# Fitting an antibody to a rhodanese domain

How does an antibody grip a surface where aromatic rings sit beside both positive and negative charges? Rings invite greasy neighbours, but burying a charge without a partner is costly. That was the problem posed by this site on a rhodanese domain-containing protein from a Phycisphaerae bacterium.

The target: MVNIFTRFILLGSLMALFSGCGAGISDKSLSYISPSDAEVVWQEDNSSLLGPDLKTVLVDPRPTWAYRKMHIPQSINIPFGQLKTQVWRLDDVGTILVCGTTYNDSVAIAMSKTLLSMGFKDVKTVRGGLKGWEKAGKPMETLE

The starting antibody Fv: VH: QVQLQQSGPDVVRPGVSVKISCKGSGYTYTPYIIHWVKQSHAKSLEWIGVIDNYQETTKYNQKFKGKAAITVDKSSSTAYLELARLTSEDSAIYYCASEILLEDEIYWGQGTSVTVSS VL: DIVLTQSPATLSVTPGDSVSLSCRASQTVDDLLHWYQQKSHESPRLLIKYASERASGIPSRFSGSGSGTDFTLSINSVETEDFGMYFCQQINSMPYTFGAGTKLELK

The two are predicted to dock like this:
Amino acid sequence: MVNIFTRFILLGSLMALFSGCGAGISDKSLSYISPSDAEVVWQEDNSSLLGPDLKTVLVDPRPTWAYRKMHIPQSINIPFGQLKTQVWRLDDVGTILVCGTTYNDSVAIAMSKTLLSMGFKDVKTVRGGLKGWEKAGKPMETLE
Amino acid sequence: QVQLQQSGPDVVRPGVSVKISCKGSGYTYTPYIIHWVKQSHAKSLEWIGVIDNYQETTKYNQKFKGKAAITVDKSSSTAYLELARLTSEDSAIYYCASEILLEDEIYWGQGTSVTVSS
Amino acid sequence: DIVLTQSPATLSVTPGDSVSLSCRASQTVDDLLHWYQQKSHESPRLLIKYASERASGIPSRFSGSGSGTDFTLSINSVETEDFGMYFCQQINSMPYTFGAGTKLELK
């Protein structure tokens, strides 16, 4: 009687321990931000006088061809598949804003989760991605 | 066609510092990654460090911390390597290499010879 | 630091020969390995990126293979312009280390 109930509790605790770092990051761990609020956070942090190396960056996780075609001015393209070799570029950054293509963007969500799992503390996913950014009347640019 | 032009050779005495420049041209996209590499002899290539020219984030080979300082001047598309308190062991050819992430290409400068002699 | 061991140290060949150059890493670097050519008195030139992709403008006689710890650069039918040093470099983990090189020279 008591042993069966105790075993379920212990099994649950063991499952949590086995699920360590990976299980600590889920869709519910994500923080979202509107395009307007993202722009405010981005402009305020980047204008600090004598500020530390804790600036805000906007990361575009899309493939390079998509970034060249249309992107947010001054954003940094780090394609999700290249994050391992490019993540050093985000060292000493305070806030990371991740902006994908659209709402519920699987690539942007994956990037945000991976950055959190790597130990970055302040990662916000831009709601609606580039689609939301454009609807909010924010500037866009091309390299083509 | 990206081209990197490095500053000319230096012959210096021990104890001084030198600053090597690496001016880029032909960039179609200004954010780029600059690596610095030391070649002491034909079989010895050593990565010194890297700078993201836009973020100005730097990373160093631990071996060169305290010896090398990497900086950029965004307005002139020029990267710099400063070498402090030179000894004969610092005599080498120093290369800059530009990694253009949007093109998946790496371009090398012509190299800068540093000779430390008394 | 990841150590890259290149072998042989020297290859003496006649133009027309086909050769293979080895690079072995002390730990896995996945496919994050580049090959460079350096001719006498010149800067390095990127030949192969990510173990197997030829860089822009590189002749098809050059090819790369391998992943993990064992990598090979192959030159099919060596030409006289191919003589020089060949280096591998890993970009898996900083510091981005190089091998000591293989010298390709005329027999």
């Amino acid at each position: 009687m008591v042993n069966i109930f105790t075993r379920f509790i212990l099994l649950g605790s063991l499952m949590a321990l086995f699920s360590g770092c990976g299980a600590g990051i889920s869709d519910k761990s994500l923080s979202y931000i509107s395009p307007s609020d993202a722009e405010v956070v981005w402009q305020e942090d980047n204008s600090s006088l004598l500020g530390p190396d804790l600036k805000t960056v906007l990361v575009d996780p899309r493939p390079t061809w998509a970034y060249r075609k249309m992107h947010i001015p001054q954003s940094i393209n780090i394609p999700f598949g290249q994050l391992k070799t490019q993540v050093w570029r985000l060292d000493d950054v305070g806030t990371i804003l991740v902006c994908g293509t659209t709402y519920n963007d699987s690539v942007a969500i994956a990037m945000s989760k991976t950055l959190l799992s790597m130990g970055f503390k302040d990662v916000k996913t831009v709601r609606g991605g580039l689609k939301g950014w454009e609807k909010a009347g924010k500037p866009m640019e091309t390299l083509e | 066609q990206v081209q990197l032009q490095q500053s000319g050779p230096d012959v210096v005495r021990p104890g001084v510092s030198v600053k090597i420049s690496c001016k880029g041209s032909g960039y179609t996209y200004t954010p780029y990654i600059i690596h610095w590499v030391k070649q002491s002899h034909a079989k010895s290539l050593e990565w010194i460090g890297v700078i993201d020219n836009y973020q100005e984030t730097t990373k160093y080979n631990q071996k060169f911390k305290g010896k090398a300082a990497i900086t950029v001047d965004k307005s002139s598309s020029t990267a710099y390597l400063e070498l402090a308190r030179l000894t004969s062991e610092d005599s080498a050819i120093y290369y800059c290499a530009s990694e253009i992430l949007l093109e998946d290409e790496i371009y090398w400068g012509q190299g800068t010879s540093v000779t430390v002699s008394s | 630091d990841i150590v890259l061991t290149q072998s042989p140290a020297t290859l003496s060949v006649t133009p027309g020969d086909s050769v293979s150059l080895s690079c072995r890493a002390s730990q896995t670097v996945d496919d994050l390995l580049h090959w460079y050519q350096q001719k006498s008195h010149e800067s390095p030139r990127l030949l192969i990126k990510y173990a197997s992709e030829r860089a822009s403008g590189i002749p098809s006689r050059f090819s790369g293979s391998g992943s993990g710890t064992d990598f090979t650069l192959s030159i099919n039918s060596v030409e006289t312009e191919d003589f020089g040093m060949y280096f591998c470099q890993q970009i898996n983990s900083m510091p981005y280390t190089f091998g000591a090189g293989t010298k390709l020279e005329l027999k």

All structures and binding effects here were computed, and none is an experimental finding. Numbering runs sequentially along each chain, rather than by an antibody scheme.

## Round 1: heavy-chain I33V and D52S

Ile33 and Asp52 both lay against the target's Trp88, and Asp52 also formed a salt bridge with target Arg89. Placed in the starting design, the pair seemed strongly unfavorable to predicted binding. No reliable pose emerged. Less cover for the ring or the missing charge could have been responsible.

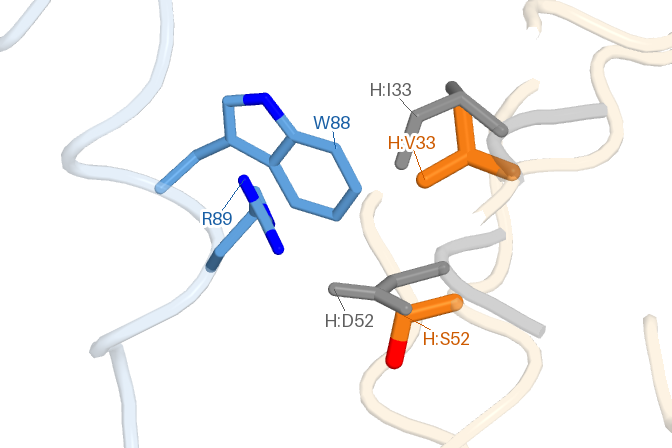
Heavy-chain I33V and D52S near Trp88 and Arg89, with old side chains gray, new ones orange and target residues blue. Here and below, any dashes link polar atoms that lie close in one sampled model; the description keeps to bonds found in a majority of the models.

## Round 2: heavy-chain V50I and Y54R

Val50 touched target Trp88, while Tyr54 hydrogen-bonded to the backbone of target Gln74. The model's verdict was severely impaired binding. Both replacements kept those interactions, but contacts with target Asn77, Lys84 and Gln86 loosened elsewhere. Extra bulk may have disturbed the fit, though neither mutation was tested alone.

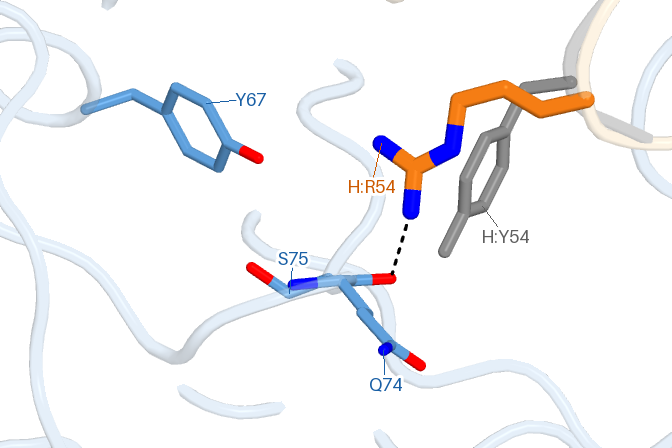
Heavy-chain Y54R with target Tyr67, Gln74 and Ser75.

## Round 3: heavy-chain K59W and L101W

Lys59 lay along target Trp88 and paired with Asp91, and Leu101 rested on target Gln86 and Arg89. For predicted binding, this was a long step backward. The antibody could not be placed with confidence, perhaps because the big rings did not fit or because the salt bridge was gone.

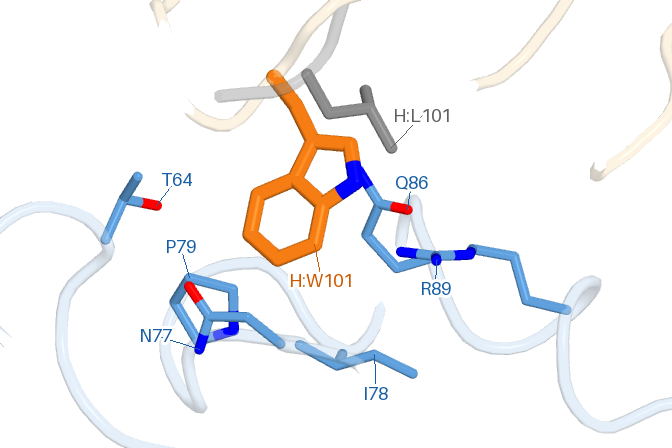
Heavy-chain L101W among target Pro79, Gln86 and Arg89.

## Round 4: light-chain M94H

Met94 also leaned on target Trp88. Its replacement appeared inconsequential for modelled binding. Histidine held the same contact, suggesting some tolerance here, and the starting design stayed ahead by default.

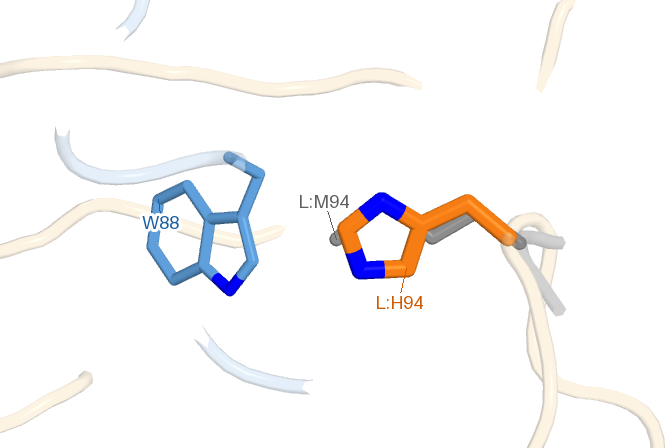
Light-chain M94H beside target Trp88, with the old binder laid onto the new pose.

## Round 5: light-chain D30S and M94R

Asp30 formed a salt bridge with target Lys84, and Met94 touched Trp88. The model reported essentially unaltered binding. In a shifted pose, Ser30 hydrogen-bonded to Lys84, while Arg94 left the ring to pair with target Asp91. Gains and losses plausibly cancelled, and neither mutation was kept.

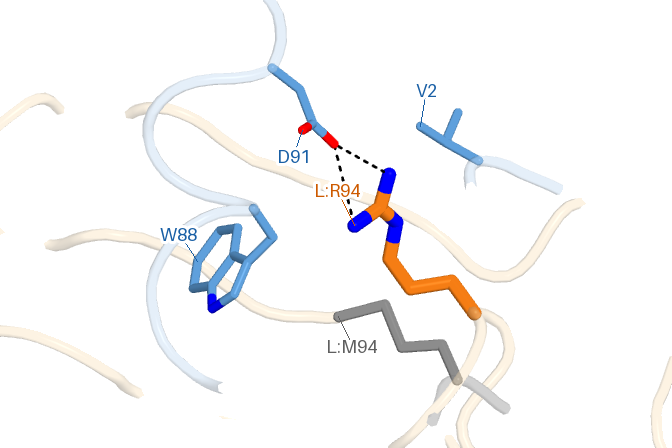
Light-chain M94R with target Trp88 and Asp91.

## Round 6: heavy-chain D52I and L101H

Asp52 paired with target Arg89, which Leu101 also touched. Predicted binding fell far behind that of the starting design. There was no trustworthy pose to inspect, but neither newcomer could offer the arginine a negative charge.

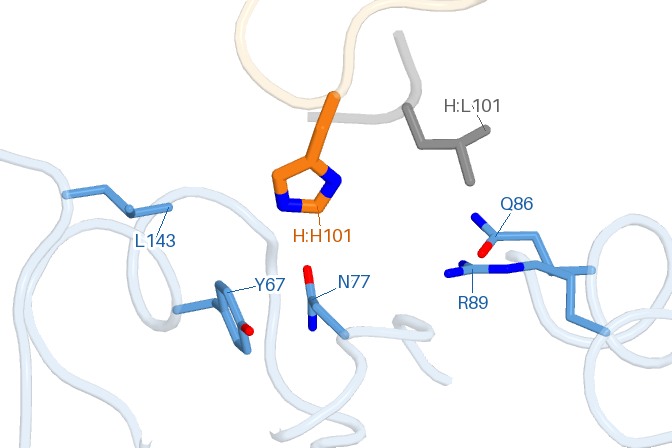
Heavy-chain L101H near target Gln86 and Arg89, with the variant laid onto the earlier pose.

## Round 7: heavy-chain D52S and K59D

Asp52 and Lys59 formed salt bridges with target Arg89 and Asp91, respectively. Changing both seemed highly unfavorable to computed binding. Again no dependable pose was found. The likely trouble was electrostatic, since Arg89 lost its partner and Asp91 would have faced a like charge.

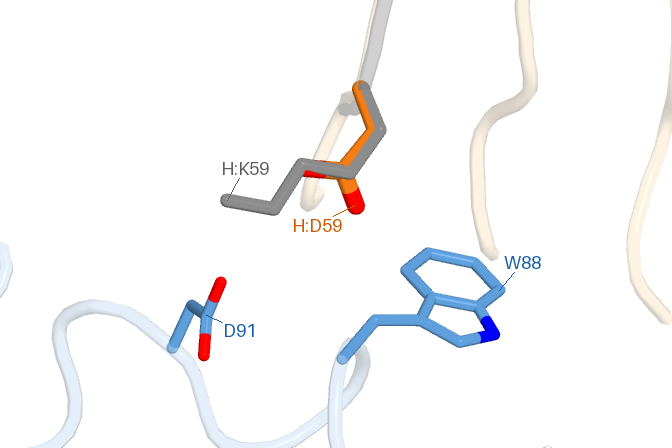
Heavy-chain K59D near target Trp88 and Asp91, with the variant laid onto the earlier pose.

## Round 8: heavy-chain Y54F and light-chain D30E

Tyr54 bonded to the backbone of target Gln74, and Asp30 paired with target Lys84. The model returned improved binding, making this the best design so far. Phe54 traded the hydrogen bond for packing against target Gln74 and Ile76, while the longer Glu30 preserved the salt bridge. Either could have helped, and both were carried forward.

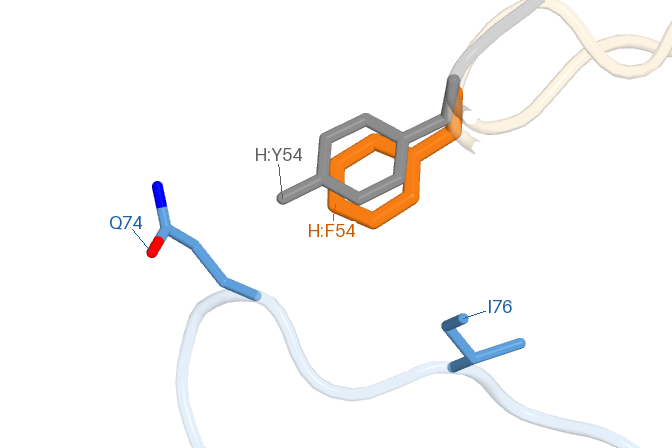
Heavy-chain Y54F with target Gln74 and Ile76, the old binder laid onto the new pose.

## Round 9: heavy-chain P31L and L102E

Pro31 only grazed target Arg89. Leu102 sat against target Thr64 and Tyr67, with a backbone hydrogen bond to Arg68. In predicted binding, the pair improved on the best design so far, and both were kept.

The pose shifted. Leu31 nestled against target Tyr67, Arg68 and Leu143, while Glu102 lay on Thr64 and Trp65 and formed a salt bridge with Arg68. Heavy-chain Glu99 also gained a hydrogen bond to target Gln86. Greasy cover and a matching charge probably suited this mixed patch, although their shares could not be separated.

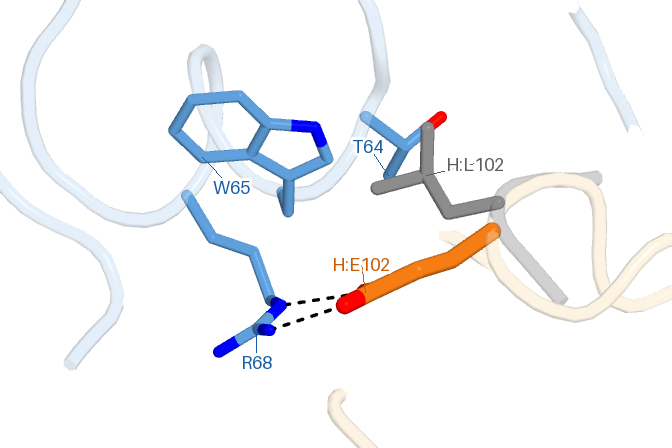
Heavy-chain L102E with target Thr64, Trp65 and Arg68, the old binder laid onto the new pose.

## Round 10: heavy-chain L101P

Leu101 now packed against target Gln82 and Gln86, its backbone hydrogen-bonding to Gln82. This mutation appeared very unfavorable to predicted binding. Proline merely brushed those residues, and the hydrogen bond vanished. Its rigid ring, which leaves no backbone NH, probably could not reproduce leucine's fit.

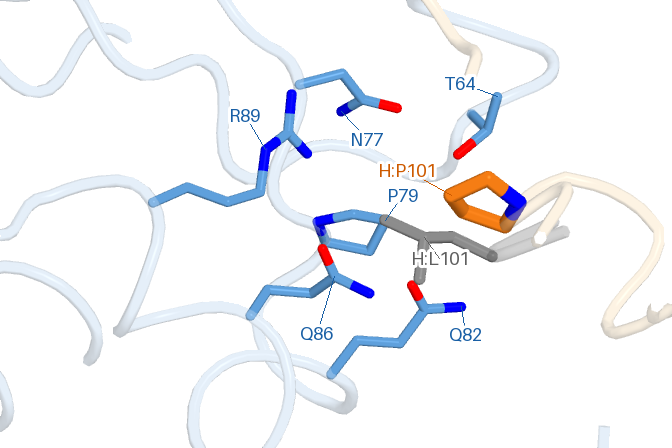
Heavy-chain L101P near target Gln82 and Gln86.

## Round 11: heavy-chain F54K

Phe54 rested on target Gln74, Ser75 and Ile76. The model indicated improved binding, and lysine joined the best design so far. Lys54 still touched Ile76 and added a hydrogen bond to the backbone of target Pro73. A flexible stem tipped with a donor seemed to suit this spot. Positive charge alone may not explain it, since arginine had fared badly, albeit alongside V50I.

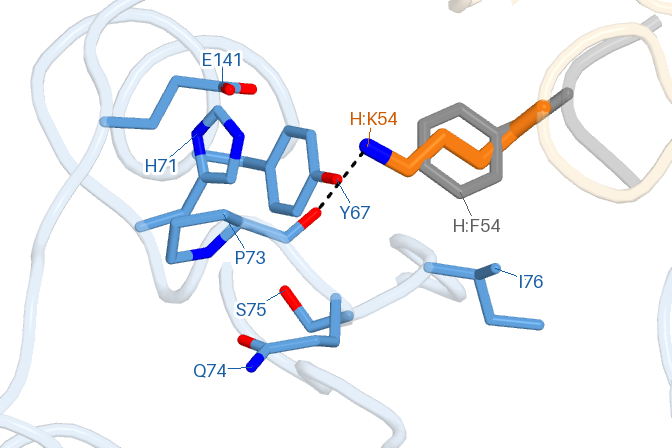
Heavy-chain F54K with target Pro73, Gln74, Ser75 and Ile76.

## Round 12: heavy-chain L101A and D104G

Leu101 engaged target Gln82 and Gln86, whereas Asp104 scarcely reached Gln82. For modelled binding, this was a step back from the best design so far. Ala101 still touched both glutamines but lost the backbone hydrogen bond, and Gly104 made no lasting contact. A smaller side chain or a floppier loop could account for the decline.

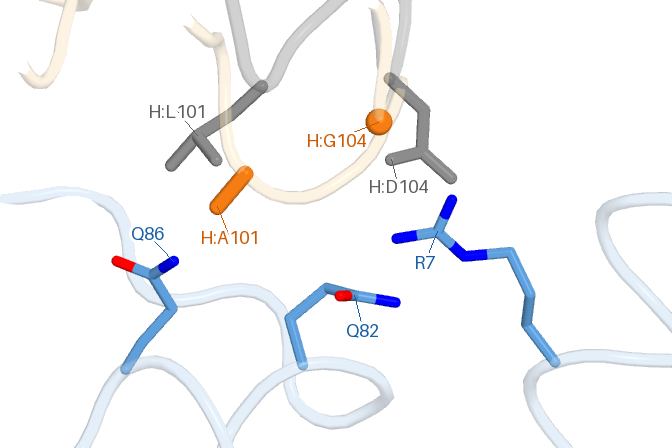
Heavy-chain L101A and D104G with target Gln82 and Gln86, the old binder laid onto the new pose.

## Round 13: heavy-chain V50F and Q55K

Val50 touched target Trp88, while Gln55 lay on target Ile76 and bonded to the backbone of Arg89. Together the mutations seemed deeply unfavorable to predicted binding. The pose became uncertain. Phenylalanine may have crowded Trp88, or lysine may have been unwelcome near Arg89.

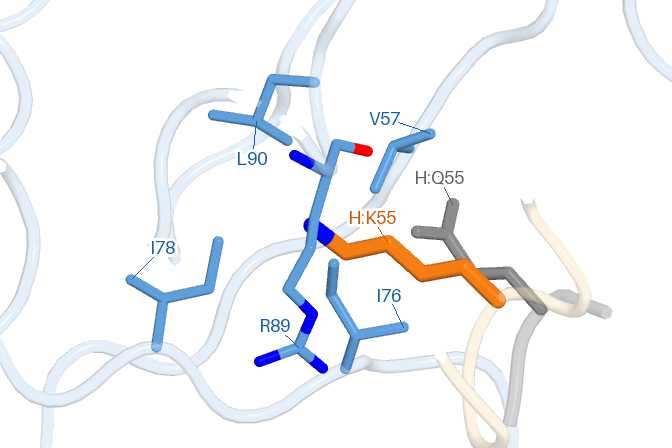
Heavy-chain Q55K near target Ile76 and Arg89, with the variant laid onto the earlier pose.

## Round 14: heavy-chain Y27I and L101V

Tyr27 skimmed target Thr64 and Arg68, and Leu101 sat against target Gln82 and Gln86. The model gave sharply impaired binding. Ile27 found no stable contact. Val101 kept the backbone bond to Gln82 but packed on target Pro79 instead of the glutamines, hinting that side-chain shape mattered too.

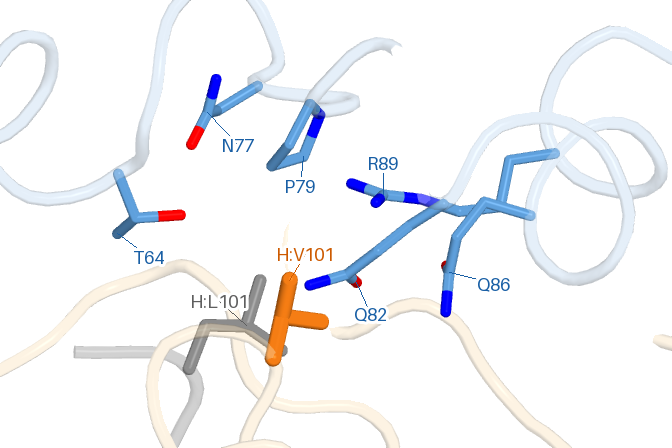
Heavy-chain L101V with target Pro79, Gln82 and Gln86.

## Round 15: heavy-chain E102H

Glu102 lay on target Thr64 and Trp65 and paired with Arg68. In predicted binding, histidine was a large step backward from the best design so far. It hydrogen-bonded to Arg68 but lost the salt bridge and the packing. Made alone, this mutation suggested that glutamate's charge and reach both served the site.

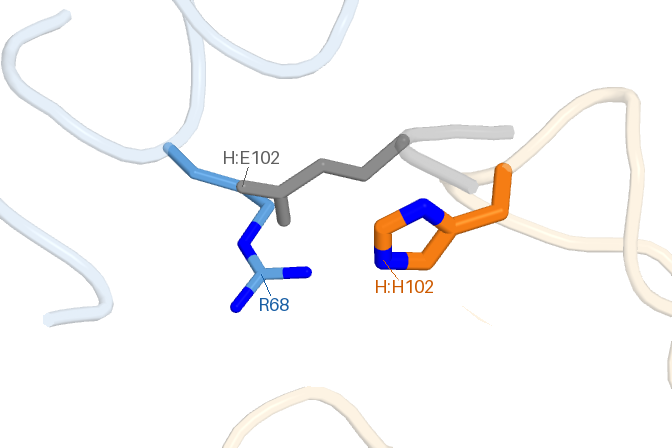
Heavy-chain E102H beside target Arg68, with the old binder laid onto the new pose.

## Round 16: heavy-chain L101I and light-chain Y50D

Leu101 held target Gln82 and Gln86, while light-chain Tyr50 just reached target Thr85. The pair appeared strongly unfavorable to computed binding. Asp50 made no consistent contact, and Ile101 settled on target Pro79 without the bond to Gln82. Like valine, isoleucine branches close to the backbone, which may have misdirected it, though Y50D could share the blame.

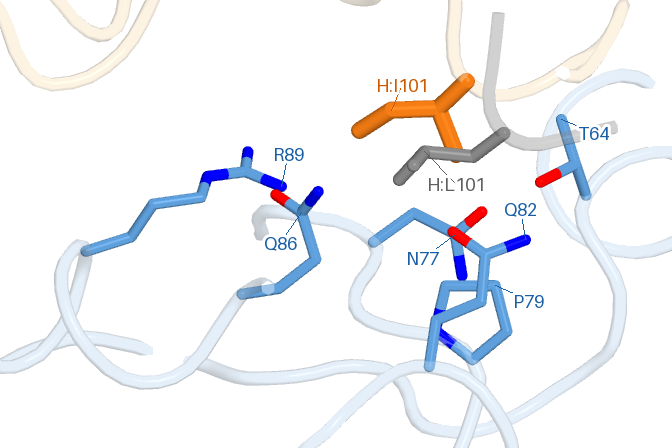
Heavy-chain L101I with target Pro79, Gln82 and Gln86.

## What this target wants from a binder

The best design overall came from round 11 and carried heavy-chain P31L, Y54K and L102E with light-chain D30E. It had a confidently modelled interface and was predicted to bind far better than the start.

Its sequence: VH: QVQLQQSGPDVVRPGVSVKISCKGSGYTYTLYIIHWVKQSHAKSLEWIGVIDNKQETTKYNQKFKGKAAITVDKSSSTAYLELARLTSEDSAIYYCASEILEEDEIYWGQGTSVTVSS VL: DIVLTQSPATLSVTPGDSVSLSCRASQTVEDLLHWYQQKSHESPRLLIKYASERASGIPSRFSGSGSGTDFTLSINSVETEDFGMYFCQQINSMPYTFGAGTKLELK

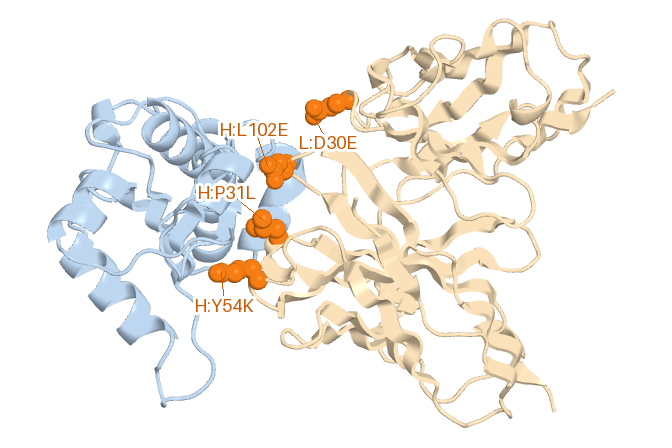
The final complex, with the target pale blue, the binder pale orange and side chains that differ from the start as orange spheres.

The predictions favored charges matched to the target's own: heavy-chain Asp52 for Arg89, Lys59 for Asp91 and Glu102 for Arg68, plus light-chain Glu30 for Lys84. They favored modest hydrophobic side chains, heavy-chain Ile33 and Val50, around target Trp88, while nearby light-chain position 94 was more forgiving. The preferred heavy chain also placed Leu31 against target Tyr67 and Leu143, Lys54 by the target's Pro73 backbone, and Leu101 against target Gln82 and Gln86.

The predictions argued against removing the heavy-chain salt bridges, enlarging heavy-chain Val50, or replacing Leu101, even with close relatives. Most of those warnings came from paired mutations, so the firmest are those tested alone: avoid proline at heavy-chain 101 and histidine at 102.